A binder for this site on the Actinomycetes E2/UBC family protein E has to grip a surface with little to hold on to. On the target, an isoleucine and some small alanines lie among glutamates, along a helix that runs out into a glycine-containing loop. The chemical problem is to shield the nonpolar atoms from water while leaving nearby charges and backbone groups either solvated or paired.

The target sequence is: MALADLQEALIAEGYAASITGDFVTFPYVVPVGAHAGTTVQIGLQAPDFPINPPGGVHVSPRLQHPGDSAHHASTLGPAWIYWSRPYPDWPQSARSASDYLAHLRKLFSQFVATAA

The starting design, a 66-residue minibinder, is: MEVEEMTKKELAKEIKRLFRELSRKDPKKYPGIANKKAFDKFLRTEPEENLRKFLRILRRHLKELQ

Predicted starting complex, target first:
Amino acid sequence: MALADLQEALIAEGYAASITGDFVTFPYVVPVGAHAGTTVQIGLQAPDFPINPPGGVHVSPRLQHPGDSAHHASTLGPAWIYWSRPYPDWPQSARSASDYLAHLRKLFSQFVATAA
Amino acid sequence: MEVEEMTKKELAKEIKRLFRELSRKDPKKYPGIANKKAFDKFLRTEPEENLRKFLRILRRHLKELQ
């Protein structure tokens, strides 16, 4: 129900969203930041969507997000990493897949190239 | 019309056609396929029954716009 609603909303946004266990997964072309143009797989657990957002982002291949300690093992397997990055303004949003995709864009925008 | 009788190739073609139609009718809500290459790979690798579910979702969305 909640997870299927997220899948349907991502499909409407033009994403190839599939359900695997408790996750919606979809290929995502990174739109901004140092990884722009790269295709990654995004995995989202969303037991209470749209009341609550996904708790964080599962990503494959493993990318180290900028910041101190938001990386955890992913239950999707060893090729994935989990970014524990909450969406605190979710109650003030339209609580849509589009709002969560904006959150994803913001997270990827934080990757910057390091010049020597 | 009969989703259960469509081949995987037919399902993929119809899915893409419906995305174009949805995007034409309401481009704000349906911006179109986010990445064509990744979507084509999905259509090739996804189980046929999941493509049927995908197509049924798109048909319902198109009906709701009419």
């Amino acid at each position: 129900m909640a997870l299927a609603d997220l899948q349907e909303a991502l499909i409407a946004e033009g994403y190839a969203a599939s359900i695997t266990g408790d996750f919606v997964t979809f290929p995502y072309v990174v739109p901004v930041g140092a990884h722009a143009g790269t295709t990654v797989q995004i995995g989202l657990q969303a037991p209470d969507f749209p009341i609550n957002p996904p708790g964080g982002v599962h990503v494959s291949p493993r990318l180290q997000h900028p910041g101190d300690s938001a990386h955890h093992a992913s239950t999707l397997g060893p090729a994935w990493i989990y970014w524990s990055r909450p969406y605190p303004d979710w109650p003030q949003s339209a609580r849509s897949a589009s709002d969560y995709l904006a959150h994803l864009r913001k997270l990827f925008s934080q990757f910057v190239a390091t010049a020597a | 019309m009969e989703v259960e009788e469509m081949t995987k190739k037919e399902l993929a073609k119809e899915i893409k056609r419906l995305f174009r139609e949805l995007s034409r009718k309401d481009p704000k809500k349906y911006p179109g396929i986010a990445n064509k290459k990744a979507f084509d790979k999905f259509l090739r690798t996804e189980p046929e029954e999941n493509l049927r579910k995908f197509l049924r979702i798109l048909r319902r969305h198109l009906k709701e716009l009419q």

All structures and binding effects described here come from computer predictions, with nothing measured in the laboratory.

At the start, the binder's F19 (helix 1), F54 and I57 (both helix 3) gather around target I11, while its F39 and F42 (helix 2) join F54 over target A16. Binder R60 and H61 make polar contacts with target E8, and the backbone of binder A34 forms a hydrogen bond with that of target G14. Each candidate is built on the baseline, meaning the best design so far, and compared with it.

The first candidate carries I33M, and computed binding goes up. Position 33 lies in the loop after the binder's first helix, where isoleucine and methionine alike only graze target G14. The contacts do not explain the gain, though an unbranched side chain may let the loop settle more easily. M33 enters the baseline.

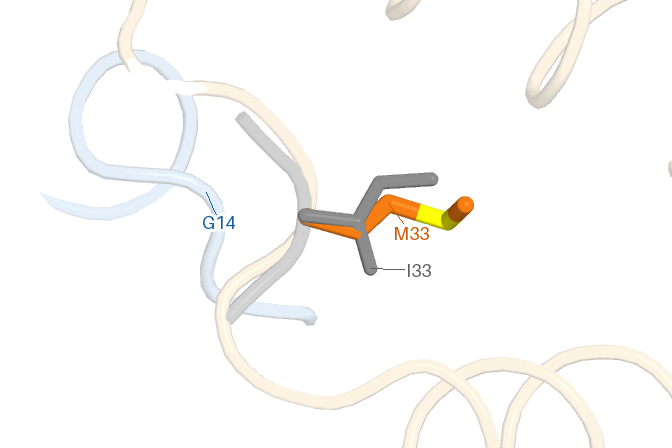
I33M beside target G14, with the old side chain in gray, the new one in orange and the target in blue. In every panel, a dashed line is a polar contact in that particular model; the text goes by what most predictions agree on, which may be fewer bonds.

Next door, G32S sends computed binding sharply down. The loop glycine makes only glancing contact with target E13 and G14, yet with serine the binder can no longer be placed reliably. Glycine adopts backbone angles that strain other residues, so its value here may lie in shaping the loop. G32 stays.

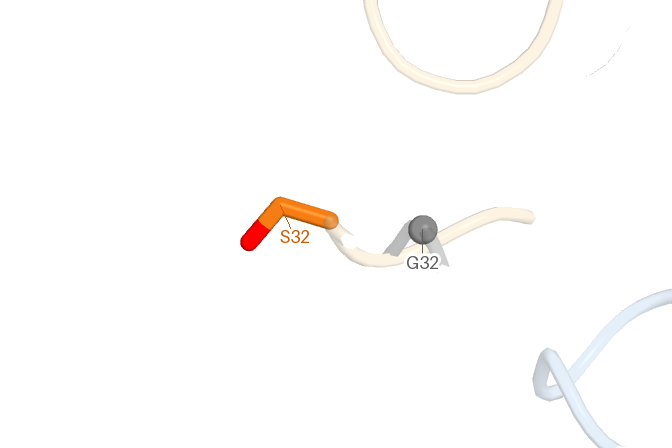
G32S overlaid on the baseline pose, with no target residue near enough to draw.

With I57V, computed binding falls a long way. From helix 3, the isoleucine rests against target E8 and I11, whereas the valine version has no dependable bound arrangement. Valine is shorter by just one carbon, which suggests that the fit here is close and that being nonpolar is not enough. The mutation is dropped.

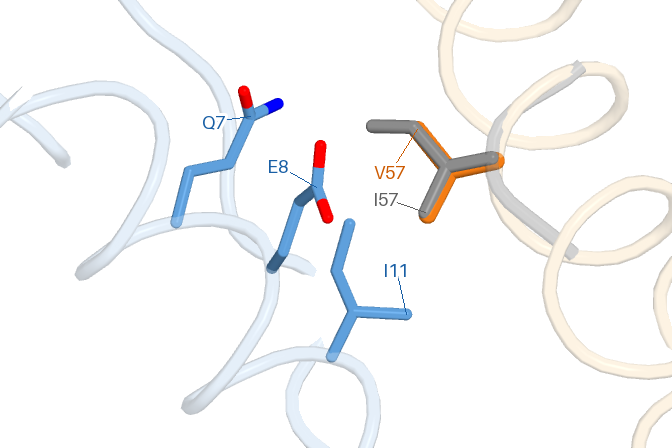
I57V with target Q7, E8 and I11.

The mutation R60N lowers computed binding greatly. Arginine reaches from helix 3 to form a salt bridge with target E8, and without it the predicted complex becomes uncertain. Asparagine is short and neutral, so it probably offers neither the reach nor the charge that this glutamate calls for. The baseline keeps R60.

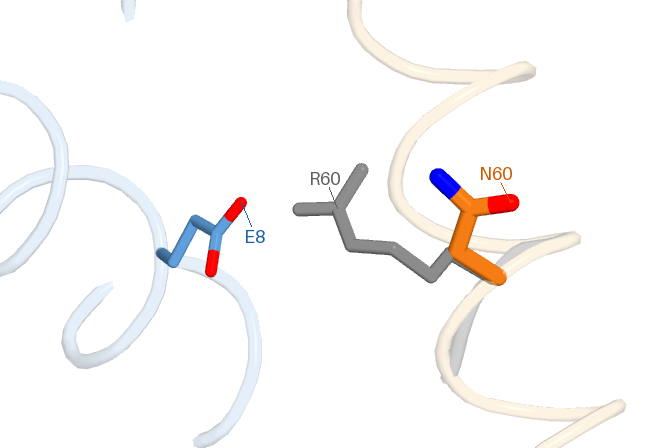
R60N superimposed on the baseline pose, next to target E8.

Computed binding rises with K53E. Neither lysine nor glutamate at this helix 3 position keeps a steady hold on the target, so no direct contact accounts for the result. Reversing the charge might alter interactions within the lysine-rich binder, but that is conjecture. E53 is carried forward.

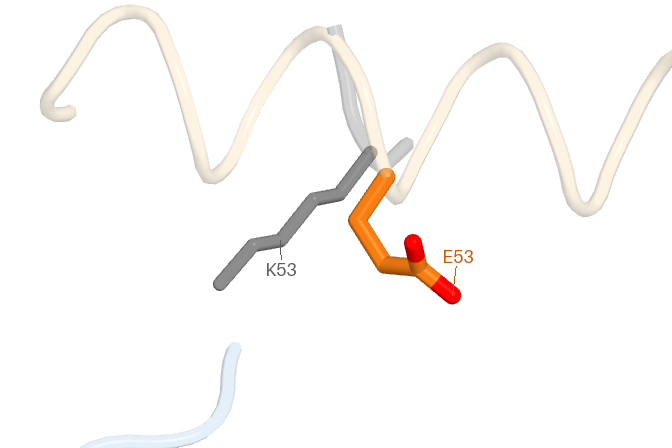
K53E, with no target residue within drawing range.

For I57L, computed binding drops steeply. The isoleucine's packing against target E8 and I11 gives way to a complex too uncertain to interpret. Leucine has the same atoms as isoleucine but branches one carbon farther out. Taken with valine, it suggests that this position reads side-chain shape as well as size. I57 remains.

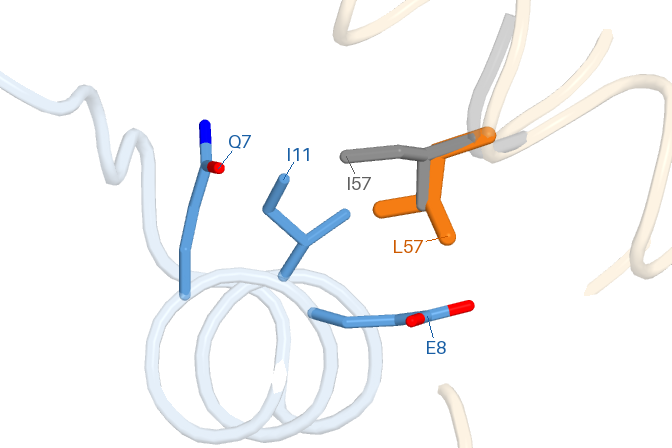
I57L laid over the baseline pose, with target Q7, E8 and I11.

Another helix 3 candidate, F54I, takes computed binding far down. Phenylalanine spans target I11 and A16, linking the helix and loop portions of the site, while isoleucine yields no trustworthy placement. A smaller, branched side chain probably cannot cover both as a broad ring does. F54 is retained.

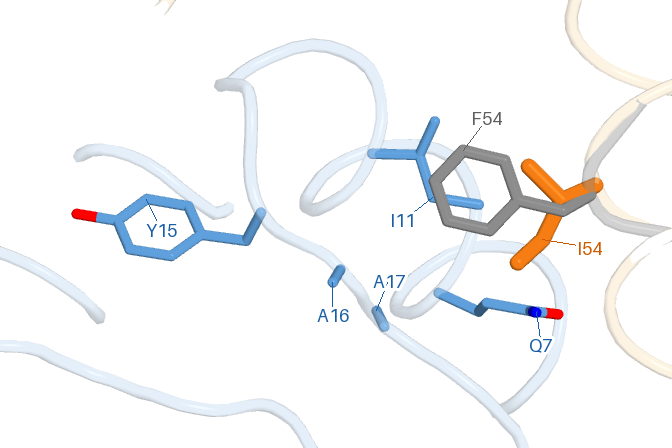
F54I on the baseline pose, among target Q7, I11, Y15, A16 and A17.

The pair K29F/E46Q brings a large fall in computed binding. Both are loop positions: in the baseline, K29 brushes target A12 and E46 forms a hydrogen bond with target S18. The candidate removes both charges and adds a ring, and its position on the target is unresolved. Either mutation or their combination could be responsible, and neither is kept.

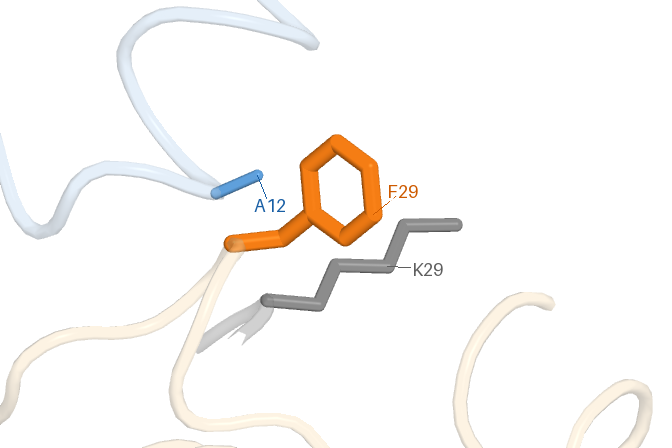
K29F set onto the baseline pose, near target A12.

With S23H/A38E, computed binding goes up. Position 23, in helix 1, has no persistent target contact before or after. In helix 2, alanine 38 touches target P27, and the longer glutamate keeps that contact while also packing against target T39 and hydrogen bonding to it. A carboxylate suits a threonine, which makes this a plausible source of the gain, but neither mutation is tested alone. Both join the baseline.

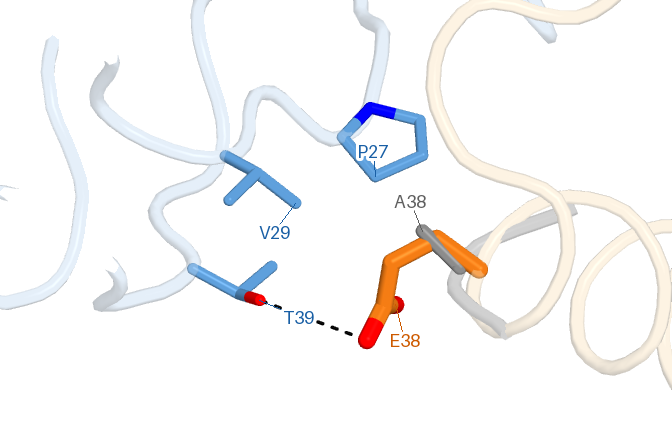
A38E with target P27, V29 and T39.

At the binder's own position 39, F39T drives computed binding strongly down. This helix 2 phenylalanine covers target A16, and the threonine version settles into no clear binding mode. An alanine projects very little, so its partner has to supply the reach, and threonine is probably too short or too polar. The baseline is unchanged.

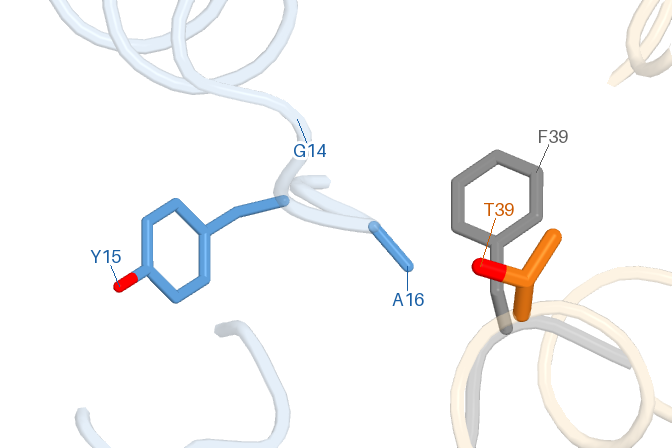
F39T overlaid on the baseline pose, facing target G14, Y15 and A16.

Under P31H/E46Y, computed binding plunges. In the baseline's loops, P31 leans on target E13 and E46 hydrogen bonds to target S18, but the candidate's contacts cannot be read with confidence. Losing proline's rigidity might loosen one loop, and a bulky tyrosine might fit poorly in the other. These effects cannot be separated, and the pair is discarded.

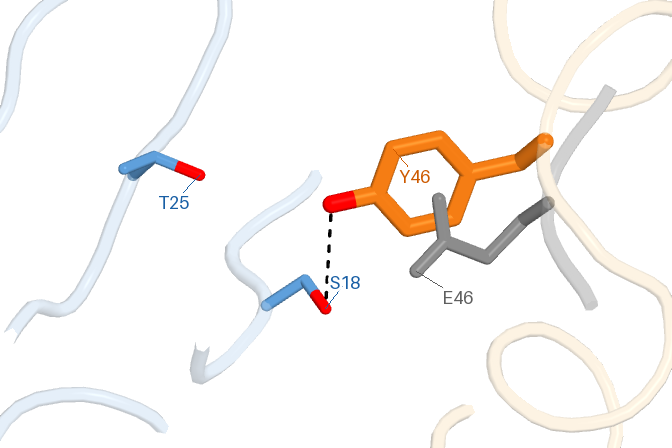
E46Y with target S18 and T25.

H61F raises computed binding. The helix 3 histidine touches target E8 and forms a hydrogen bond with it. Phenylalanine gives up that bond but lies across target E8, I11 and A12, while elsewhere binder F19 loses its contact with target G14. Wider nonpolar coverage of the target helix appears to outweigh these losses, perhaps because water can readily replace a hydrogen bond to an exposed glutamate. F61 is adopted.

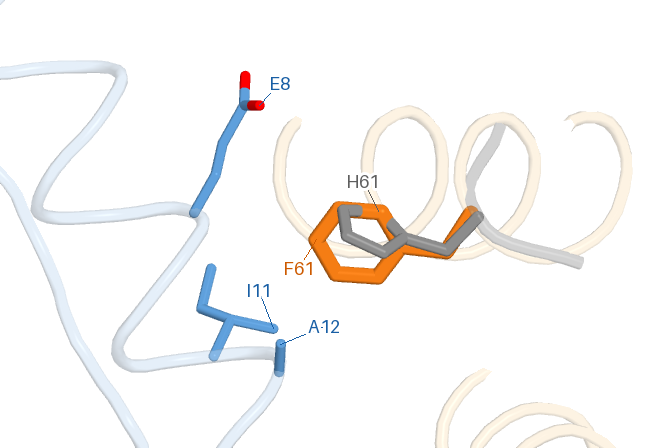
H61F alongside target E8, I11 and A12.

Back in the loop, G32D pushes computed binding far below the baseline. The glycine's light touch on target E13 and G14 is replaced by an ill-defined complex. Aspartate could be repelled by target E13, but neutral serine also fares badly, so a need for glycine's small size or backbone freedom better explains both. G32 stays again.

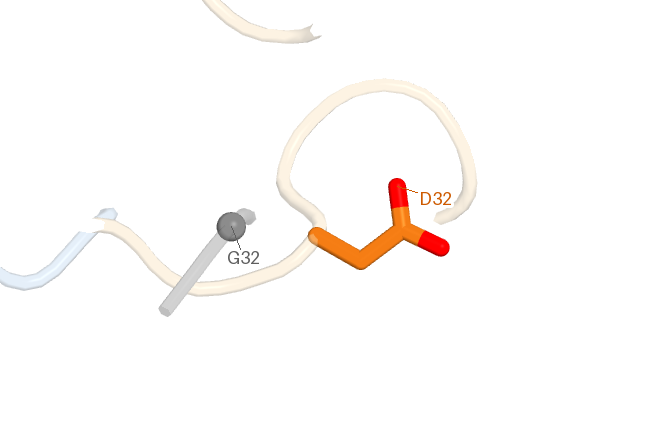
G32D superimposed on the baseline pose, with no target residue close enough to show.

Computed binding climbs with F39M. Methionine in helix 2 sits against target A16 just as phenylalanine does, and the differences appear elsewhere: binder F19 regains target G14, binder L58 now meets target I11, and binder E46 loses its hydrogen bond to target S18. A flexible side chain may let the nonpolar surfaces seat more closely while keeping the reach that threonine lacks. M39 becomes part of the baseline.

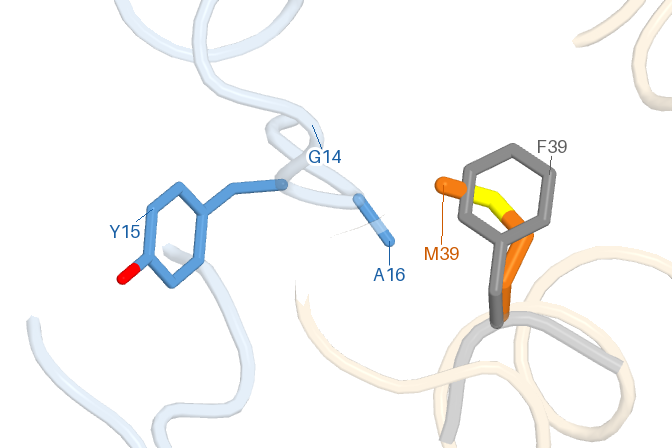
F39M with target G14, Y15 and A16.

Y30F leaves computed binding essentially level. Either ring at this loop position rests on target A12, which suggests that the tyrosine hydroxyl contributes little. With no clear gain, the baseline keeps Y30.

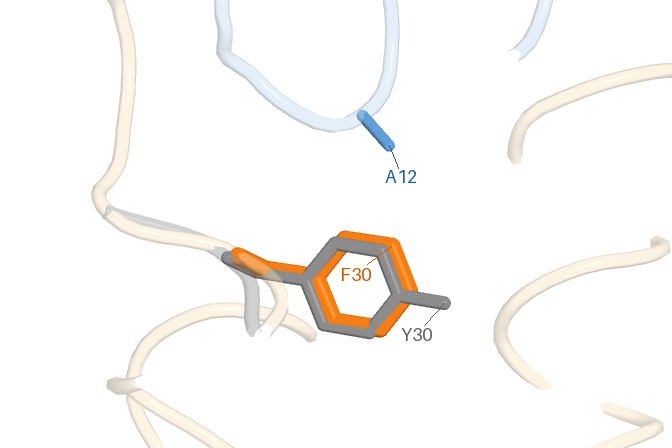
Y30F beside target A12.

When the mutation is I57R, computed binding goes down heavily. Isoleucine contacts target E8 and I11, and although arginine could in principle pair with that glutamate, no convincing complex emerges. A charged group is probably a poor cover for target I11. As with valine and leucine, the simplest reading is that isoleucine's particular fit is lost, and I57 is kept.

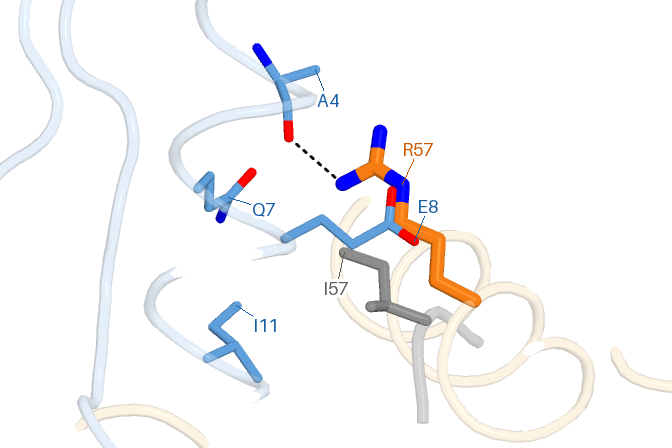
I57R with target A4, Q7, E8 and I11.

The candidate Y30L/R60K shows a steep decline in computed binding. In the baseline, loop residue Y30 lies on target A12 and helix 3 residue R60 pairs with target E8, whereas the candidate has no reliable docking. Leucine stays nonpolar but lacks a flat ring, and lysine stays positive but lacks arginine's broad hydrogen-bonding head. Either difference could matter, so neither can be singled out, and both mutations are set aside.

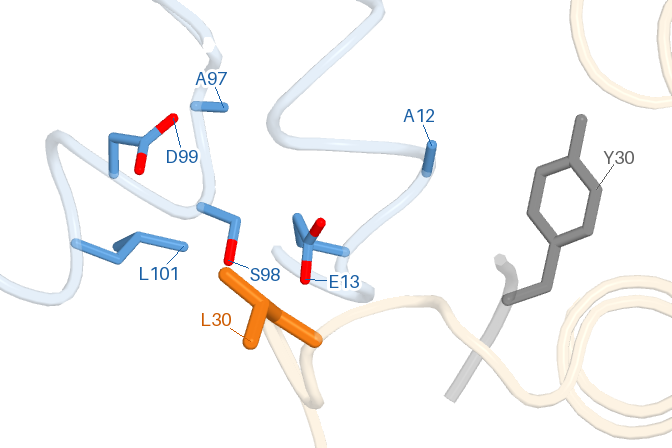
Y30L laid over the baseline pose, with target A12, E13, A97, S98, D99 and L101.

The best design overall carries S23H/I33M/A38E/F39M/K53E/H61F. Its computed binding is far above that of the starting design, and its interface is predicted with confidence.

Its sequence is: MEVEEMTKKELAKEIKRLFRELHRKDPKKYPGMANKKEMDKFLRTEPEENLREFLRILRRFLKELQ

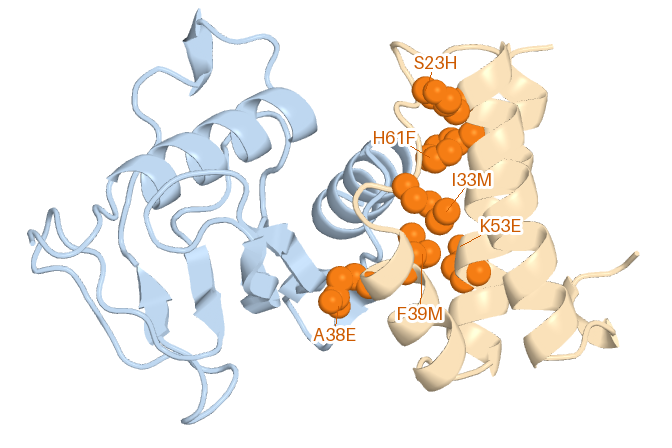
The whole final complex, with the target in pale blue, the binder in pale orange and the side chains that differ from the start as orange spheres.

For this target, the predictions favor a closely fitted nonpolar cover over its I11, A12 and A16. Binder F19, F54, I57, L58 and F61 surround target I11, with isoleucine preferred at 57 and phenylalanine at 54 and 61. Over target A16, binder F42 and F54 are joined by a long nonpolar side chain at 39, where methionine is the best of those tried. Against target A12, either tyrosine or phenylalanine serves at binder position 30.

Around that center, the predictions favor arginine at binder position 60 for the salt bridge to target E8, and glycine at 32, in the loop whose A34 backbone bonds to target G14. Binder E38 adds a hydrogen bond to target T39, though its benefit is seen only together with H23. Binder M33 and E53 help for reasons the contacts leave open, and the hydrogen bond to target S18 appears dispensable. The changes to avoid in the binder are serine or aspartate at 32, short polar residues at 39 or 60, a charge at 57, and seemingly mild nonpolar swaps that alter the shape at 54 or 57.